Side-chain substitutions in a minibinder against an outer membrane beta-barrel

The target was an outer membrane beta-barrel protein from Rhodobacterales: MTFKTFIVAASLITGFTGQALAQDSADTWQGFYGGLLFSTVDPNSDTPVDPASGTGFGVFGGYNHALGGNWVIGGELGFASTTDHGIPAGTFSIENAITARGRVGYALDDLLLYGSLGYLSADATASGSAATLDIEGPVFGLGVEAMLSETVSARVEYLRGTLDLTGPGTDIDVQTDTFSIGVAFHF

The starting design was a three-helix minibinder of 69 residues: SENYEFLLKIKDYLLEIIETVAEEGPKAILDTLEEFKTYLEENAPEEYKAIAELAVAVLDAAIANVEAQ

Predicted complex (target, then binder):
């Protein structure tokens, strides 16, 4: 993580101390929302085993609170389908993922630029193992969301997971990189 | 891998958008949005092409919103 990345994150956190050049855009995003998410998930492990990417579908719901001016803070819960990832011995699966995230965004009229931080919890299984394992850890997201109408938005999102895969005699670090498209309905 | 590098590039574009707003203001992100769109159109691996096309549509909406300001 570069020094510039830290400065940008700090700027989002301290945004209510700075006078934004844009005016009153955060009200567009105020309120509850729910939506659908389509994702590609790339789990990373130490080489030489490189699990294949897998696709998933999810739902999410959340609430945005306008802080005045351009700043939005929110919370979001997500629930995802199983993603399957090819490995030499068969398939590694991430199942029943639940995420809880806080979100800070900067609104530019019908555009929202956001970062998020949260936690993911899911089950994991692999071919050739009888054990169901736990996979969980912090997640960090970046995204762009645009209103398509007064009540519908769409987003492009990157999510990094720094996860632990745990079970009997097992404690392995797994990193995930996820590219997602979402559609949200605001009310 | 090609897939991993693609995902890192997406992260880099999203990060650049956020940094540009912080450093130069919101109107300055238009060039980066266009570059990100072009990158997705030209470089998506086969298995990501469908999701990349959807992402291009979202970026078109974002570009239109910036242009309308």
């Amino acid at each position: 993580m570069t020094f510039k990345t830290f400065i940008v994150a700090a700027s989002l956190i301290t945004g209510f101390t700075g006078q934004a050049l844009a005016q009153d855009s955060a009200d567009t995003w105020q309120g509850f929302y729910g939506g659908l998410l389509f994702s590609t998930v790339d789990p990373n492990s130490d080489t030489p085993v490189d699990p294949a990417s897998g696709t998933g579908f999810g739902v999410f719901g959340g609430y945005n609170h306008a802080l005045g001016g351009n700043w939005v803070i929110g919370g979001e819960l997500g629930f995802a389908s199983t993603t399957d990832h090819g490995i030499p011995a068969g398939t590694f699966s991430i199942e029943n993922a639940i995420t809880a995230r806080g979100r800070v965004g900067y609104a530019l009229d019908d555009l929202l630029l956001y970062g998020s931080l949260g936690y993911l919890s899911a089950d994991a299984t692999a071919s050739g193992s009888a054990a169901t394992l736990d996979i969980e850890g912090p997640v960090f997201g970046l995204g762009v969301e645009a209103m398509l109408s007064e009540t519908v938005s769409a987003r492009v999102e990157y999510l990094r997971g720094t996860l632990d895969l745990t079970g009997p005699g097992t404690d392995i670090d797994v990193q995930t990189d996820t590219f997602s498209i979402g559609v949200a309905f605001h009310f | 891998s090609e897939n991993y590098e693609f995902l890192l590039k997406i992260k880099d574009y999203l990060l650049e958008i956020i940094e540009t707003v912080a450093e130069e203001g919101p109107k300055a992100i238009l060039d980066t949005l266009e570059e990100f769109k072009t990158y997705l159109e030209e470089n998506a691996p086969e298995e990501y092409k469908a999701i990349a096309e959807l992402a291009v549509a979202v970026l078109d909406a974002a570009i239109a919103n910036v242009e309308a300001q």

The site lay mostly on the barrel's strands and was largely hydrophobic. Binder helix 1 ran across target L113, L142, Y158 and F179, while helix 3 reached from target T40 and S53, past I181 and V156, to the loop at D110. All structures and binding outcomes here were computed, not measured. Each variant was built on and compared with the best design so far, called the baseline.

The predicted outcome for I10->R, relative to the starting design, was a large loss. In helix 1, the isoleucine had rested against target F179, and with arginine the binder could not be placed reliably. A long, charged side chain probably suited this hydrophobic contact poorly.

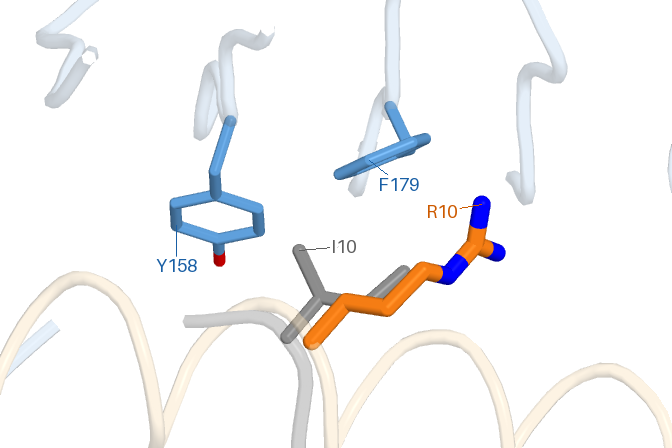
Binder I10->R near target Y158 and F179, with the old side chain in gray, the new one in orange and target residues in blue. Only one of the repeated predictions is pictured each time, with dashes for its possible hydrogen bonds; a bond that most other predictions lack is treated as absent in the text.

A55->P seemed to diminish predicted affinity sharply. This helix 3 alanine had sat against target V156 and F179, and the variant had no convincing bound arrangement. Proline lacks the backbone NH that a helix uses for hydrogen bonding, so it may have distorted the helix as well as crowding a close contact.

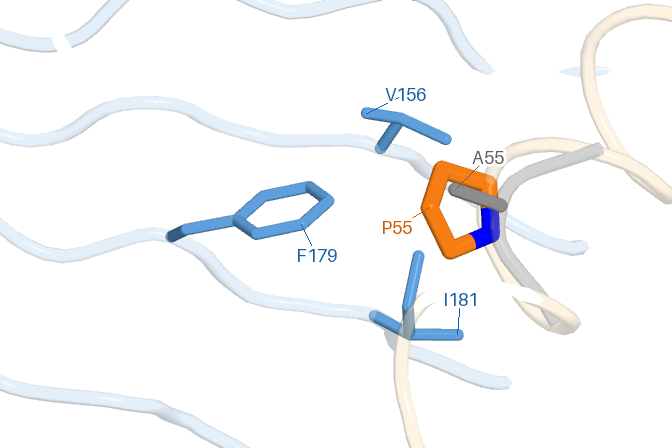
Binder A55->P, laid onto the earlier design's pose, with target V156, F179 and I181.

With E47->K, the binder was predicted to bind much less readily. The glutamate, in helix 3, had only grazed target S53, yet reversing its charge left the position of the binder uncertain. So slight a contact did not explain the result.

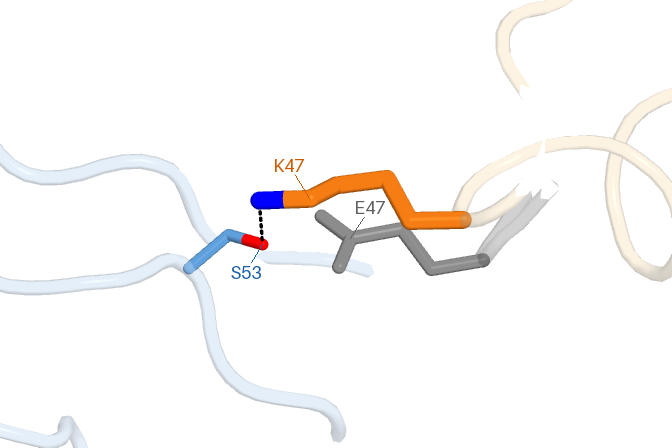
Binder E47->K beside target S53.

L14->G appeared to impair modelled binding severely. From the middle of helix 1, the leucine had nestled among target L142, G143, V144 and Y158, and no dependable complex emerged without it. Glycine has no side chain to cover that patch and also destabilizes helices, and either effect could have contributed.

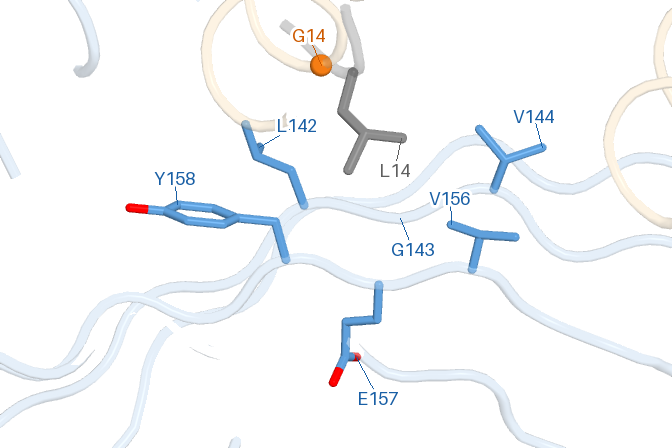
Binder L14->G with target L142, G143, V144, V156, E157 and Y158.

For K11->R, the computed outcome was a gain, and this variant became the baseline. Both lysine and arginine lay against target Y158 from helix 1, so the partner stayed the same. Arginine kept the positive charge but spread it over a flat guanidinium group, which may have fitted the aromatic ring better.

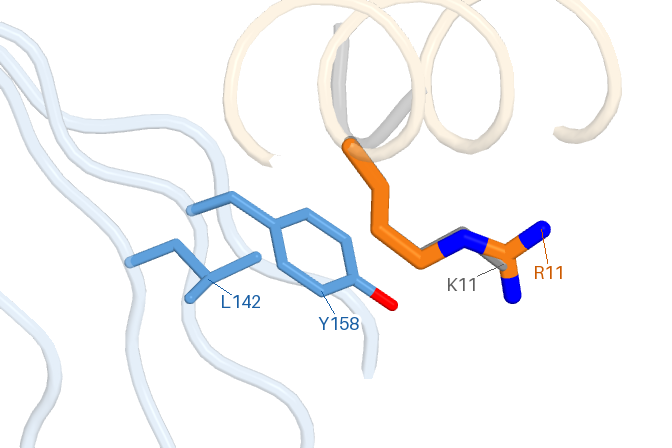
Binder K11->R near target L142 and Y158.

L40->M seemed to reduce predicted affinity greatly. In helix 2, methionine made fuller contact with target F179 than leucine had, but elsewhere binder I17 lost its contact with target V144. The longer side chain may have shifted how the helices sat on the barrel, so that a closer local contact came at the expense of the wider fit.

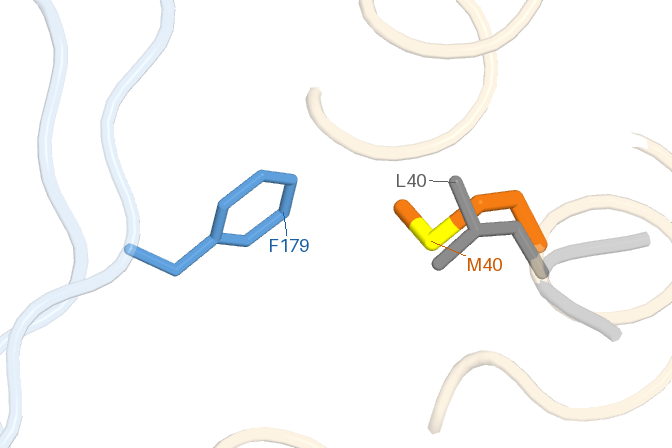
Binder L40->M beside target F179.

Carrying A55->V, the binder was expected to engage the target far less readily. Alanine had fitted against target V156 and F179, whereas valine gave no trustworthy placement. Valine is hydrophobic, but it is also branched and less comfortable in a helix. Together with the proline result, this suggested a need for a small, helix-favoring residue.

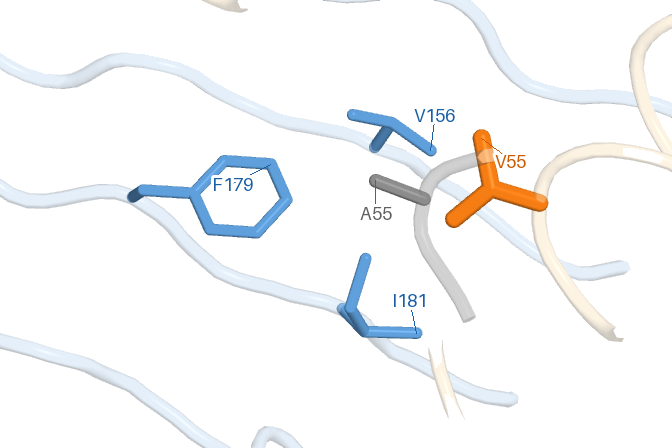
Binder A55->V with target V156, F179 and I181.

F6->W appeared to weaken computed binding drastically. The phenylalanine in helix 1 had leaned on target F179, and the tryptophan variant could not be positioned with confidence. Since both residues are aromatic, the bulk or shape of the indole was the likelier problem.

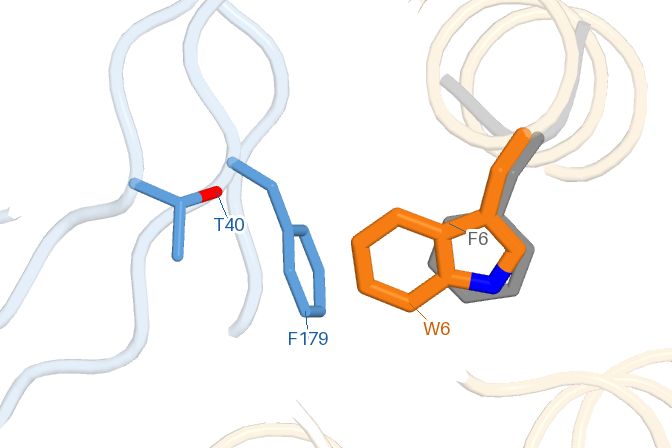
Binder F6->W near target T40 and F179.

Against the baseline, Y4->A came out as a predicted loss. Near the start of helix 1, tyrosine had contacted target D177, while alanine only brushed target D42. A methyl group was presumably too short to replace the surface that the ring had provided.

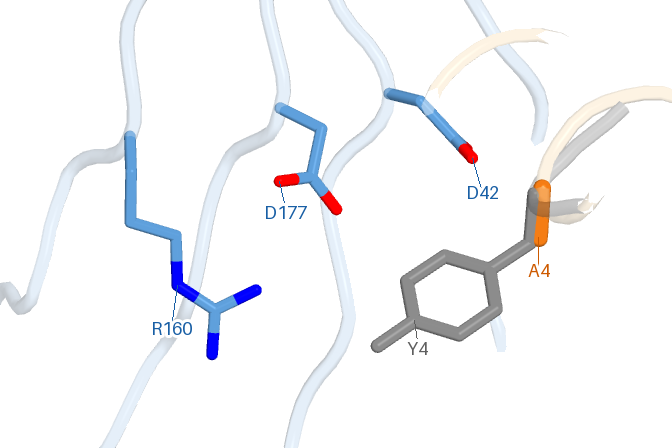
Binder Y4->A with target D42, R160 and D177.

V21->I seemed to lower modelled affinity steeply. At the far end of helix 1, valine had met target Y106 and L113, but isoleucine left the complex poorly defined. The substitution added just one methylene group, which suggested that there was little spare room at this position.

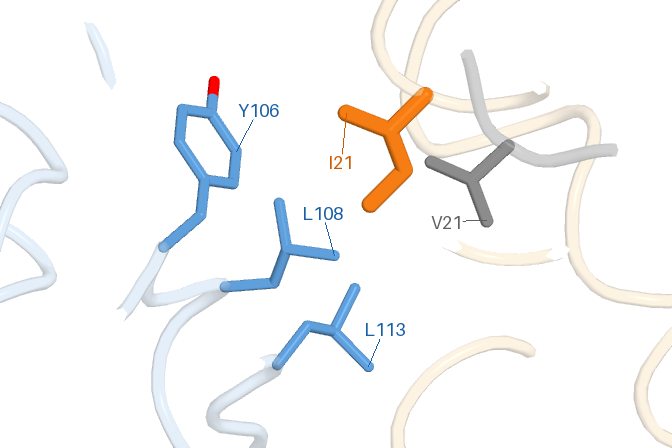
Binder V21->I with target Y106, L108 and L113.

After V58->E, the binder was predicted to associate much less readily. The helix 3 valine had lain across target A154, R155 and V156, and no reliable bound structure was found with glutamate. Although target R155 might look like a salt-bridge partner, neighboring side chains in a strand point to opposite faces. The carboxylate probably faced the hydrophobic side, where burying a charge is costly.

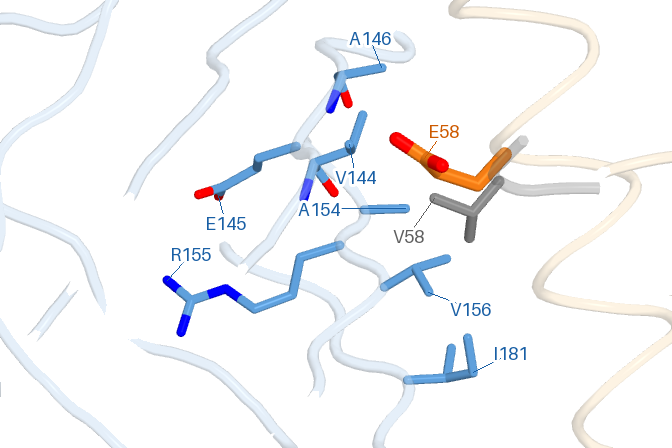
Binder V58->E with target V144, E145, A146, A154, R155, V156 and I181.

F6->L appeared to impair predicted binding. Phenylalanine had reached target F179, whereas leucine held no consistent contact with the target. Hydrophobic character alone was apparently not enough, and the ring's reach or flat face may have mattered.

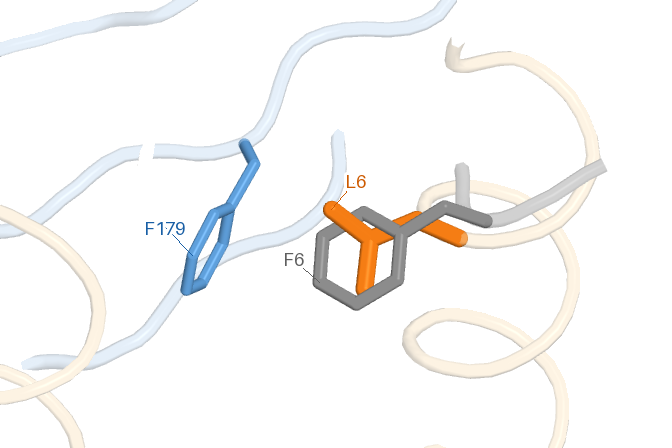
Binder F6->L beside target F179.

The computed result for Y4->W was a loss relative to the baseline. Tryptophan gave up the tyrosine's contact with target D177 and merely skimmed target D42, although binder I18 picked up a contact with target V8. With both a smaller and a larger residue faring worse, tyrosine's particular shape or its hydroxyl seemed to suit this polar edge.

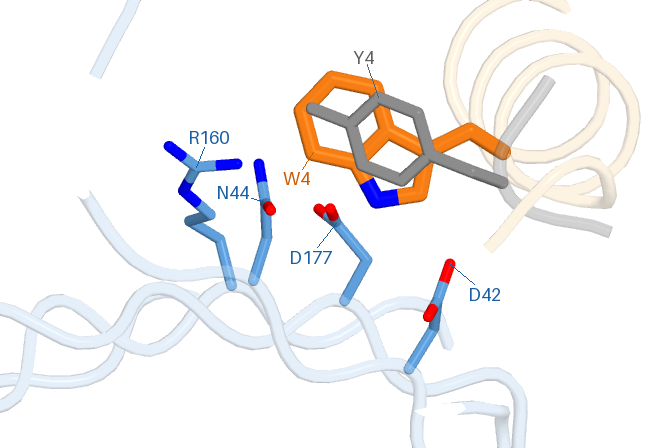
Binder Y4->W with target D42, N44, R160 and D177.

I18->M seemed to enhance predicted affinity, and it joined R11 in the baseline. In helix 1, isoleucine had made only glancing contact with target L113, Y114 and L142, whereas methionine settled against L113 and Y114. Its longer, flexible side chain probably reached a hydrophobic surface that the branched isoleucine could not cover.

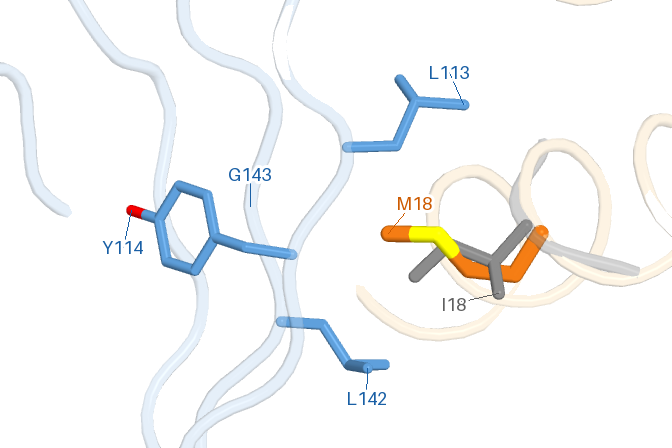
Binder I18->M with target L113, Y114, L142 and G143.

With N65->M, the binder was expected to bind less readily than the new baseline. Late in helix 3, asparagine had hydrogen-bonded to the backbone of target D110. Methionine still touched D110 and added target L111 and A146, and binder A62 also reached L111. However, the hydrogen bond was gone, and binder Q69 lost both its packing against target L108 and its hydrogen bond to that residue's backbone. The added hydrophobic contact apparently did not repay the loss of these polar anchors.

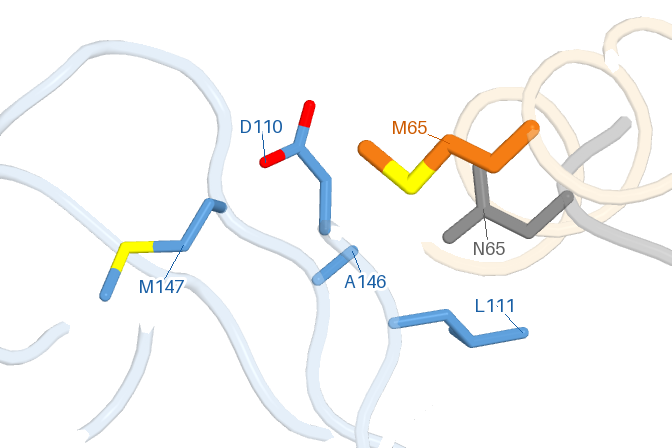
Binder N65->M with target D110, L111, A146 and M147.

F6->V appeared to weaken modelled binding. Like leucine, valine lost target F179 and found no lasting partner. Binder S1 gained hydrogen bonds to target D42 and, through its own backbone, to target D50, while binder Q69 no longer rested against target L108. The new bonds seemingly could not compensate, and the substitutions at position 6 together pointed to a ring of phenylalanine's size.

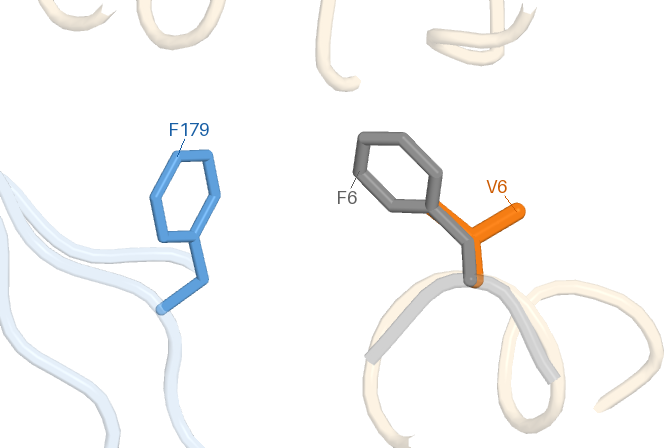
Binder F6->V beside target F179.

For Y48->M, the predicted outcome was a large gain, and the substitution was kept. In helix 3, tyrosine had contacted target T40 and S53 and hydrogen-bonded to S53. Methionine retained only T40, which binder I51 now touched as well. The slimmer side chain may have let the helix settle more closely, though the contacts alone did not account for so large an effect.

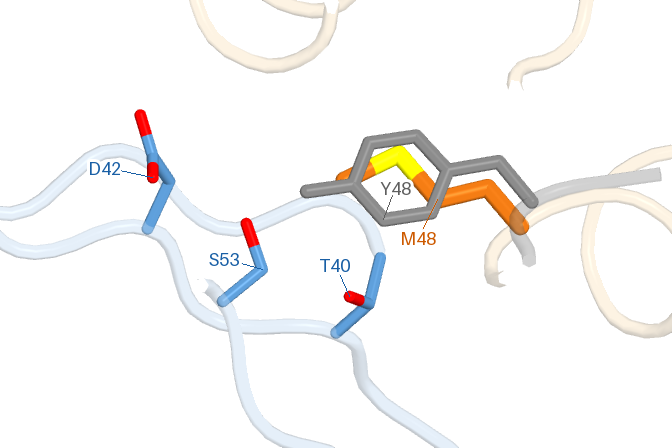
Binder Y48->M with target T40, D42 and S53.

The best design overall was K11->R/I18->M/Y48->M, which had a confidently modelled interface and was predicted to bind far better than the start: SENYEFLLKIRDYLLEIMETVAEEGPKAILDTLEEFKTYLEENAPEEMKAIAELAVAVLDAAIANVEAQ

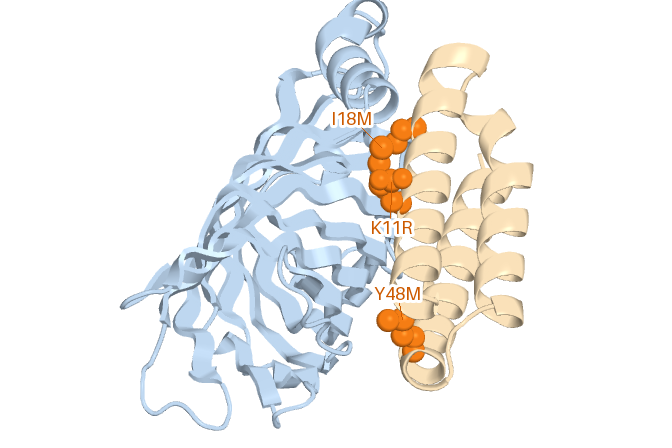
The whole final complex, with the target in pale blue, the binder in pale orange and the side chains that differ from the start as orange spheres.

The predictions favored a closely fitted hydrophobic face on binder helices 1 and 3. It comprised F6 and I10 against target F179, L14 on the patch around target V144, a small A55 beside F179, and compact valines at 21 and 58 against target L113 and V156 respectively. Binder L7 and I51 also lay against target F179, but were never varied. Flexible methionines were preferred at binder position 18, by target L113 and Y114, and at 48, by target T40. Around this face, the predictions favored binder R11 against target Y158, Y4 against target D177, and N65 hydrogen-bonded to the target's backbone.

They disfavored charge at binder positions 10 and 58, extra bulk at 6, 21 and 55, and smaller side chains at 4, 6 and 14, along with tryptophan at 4 and lysine at 47. Methionine was no general remedy: at binder positions 40 and 65 it added local contact while contacts elsewhere were lost, and predicted binding fell.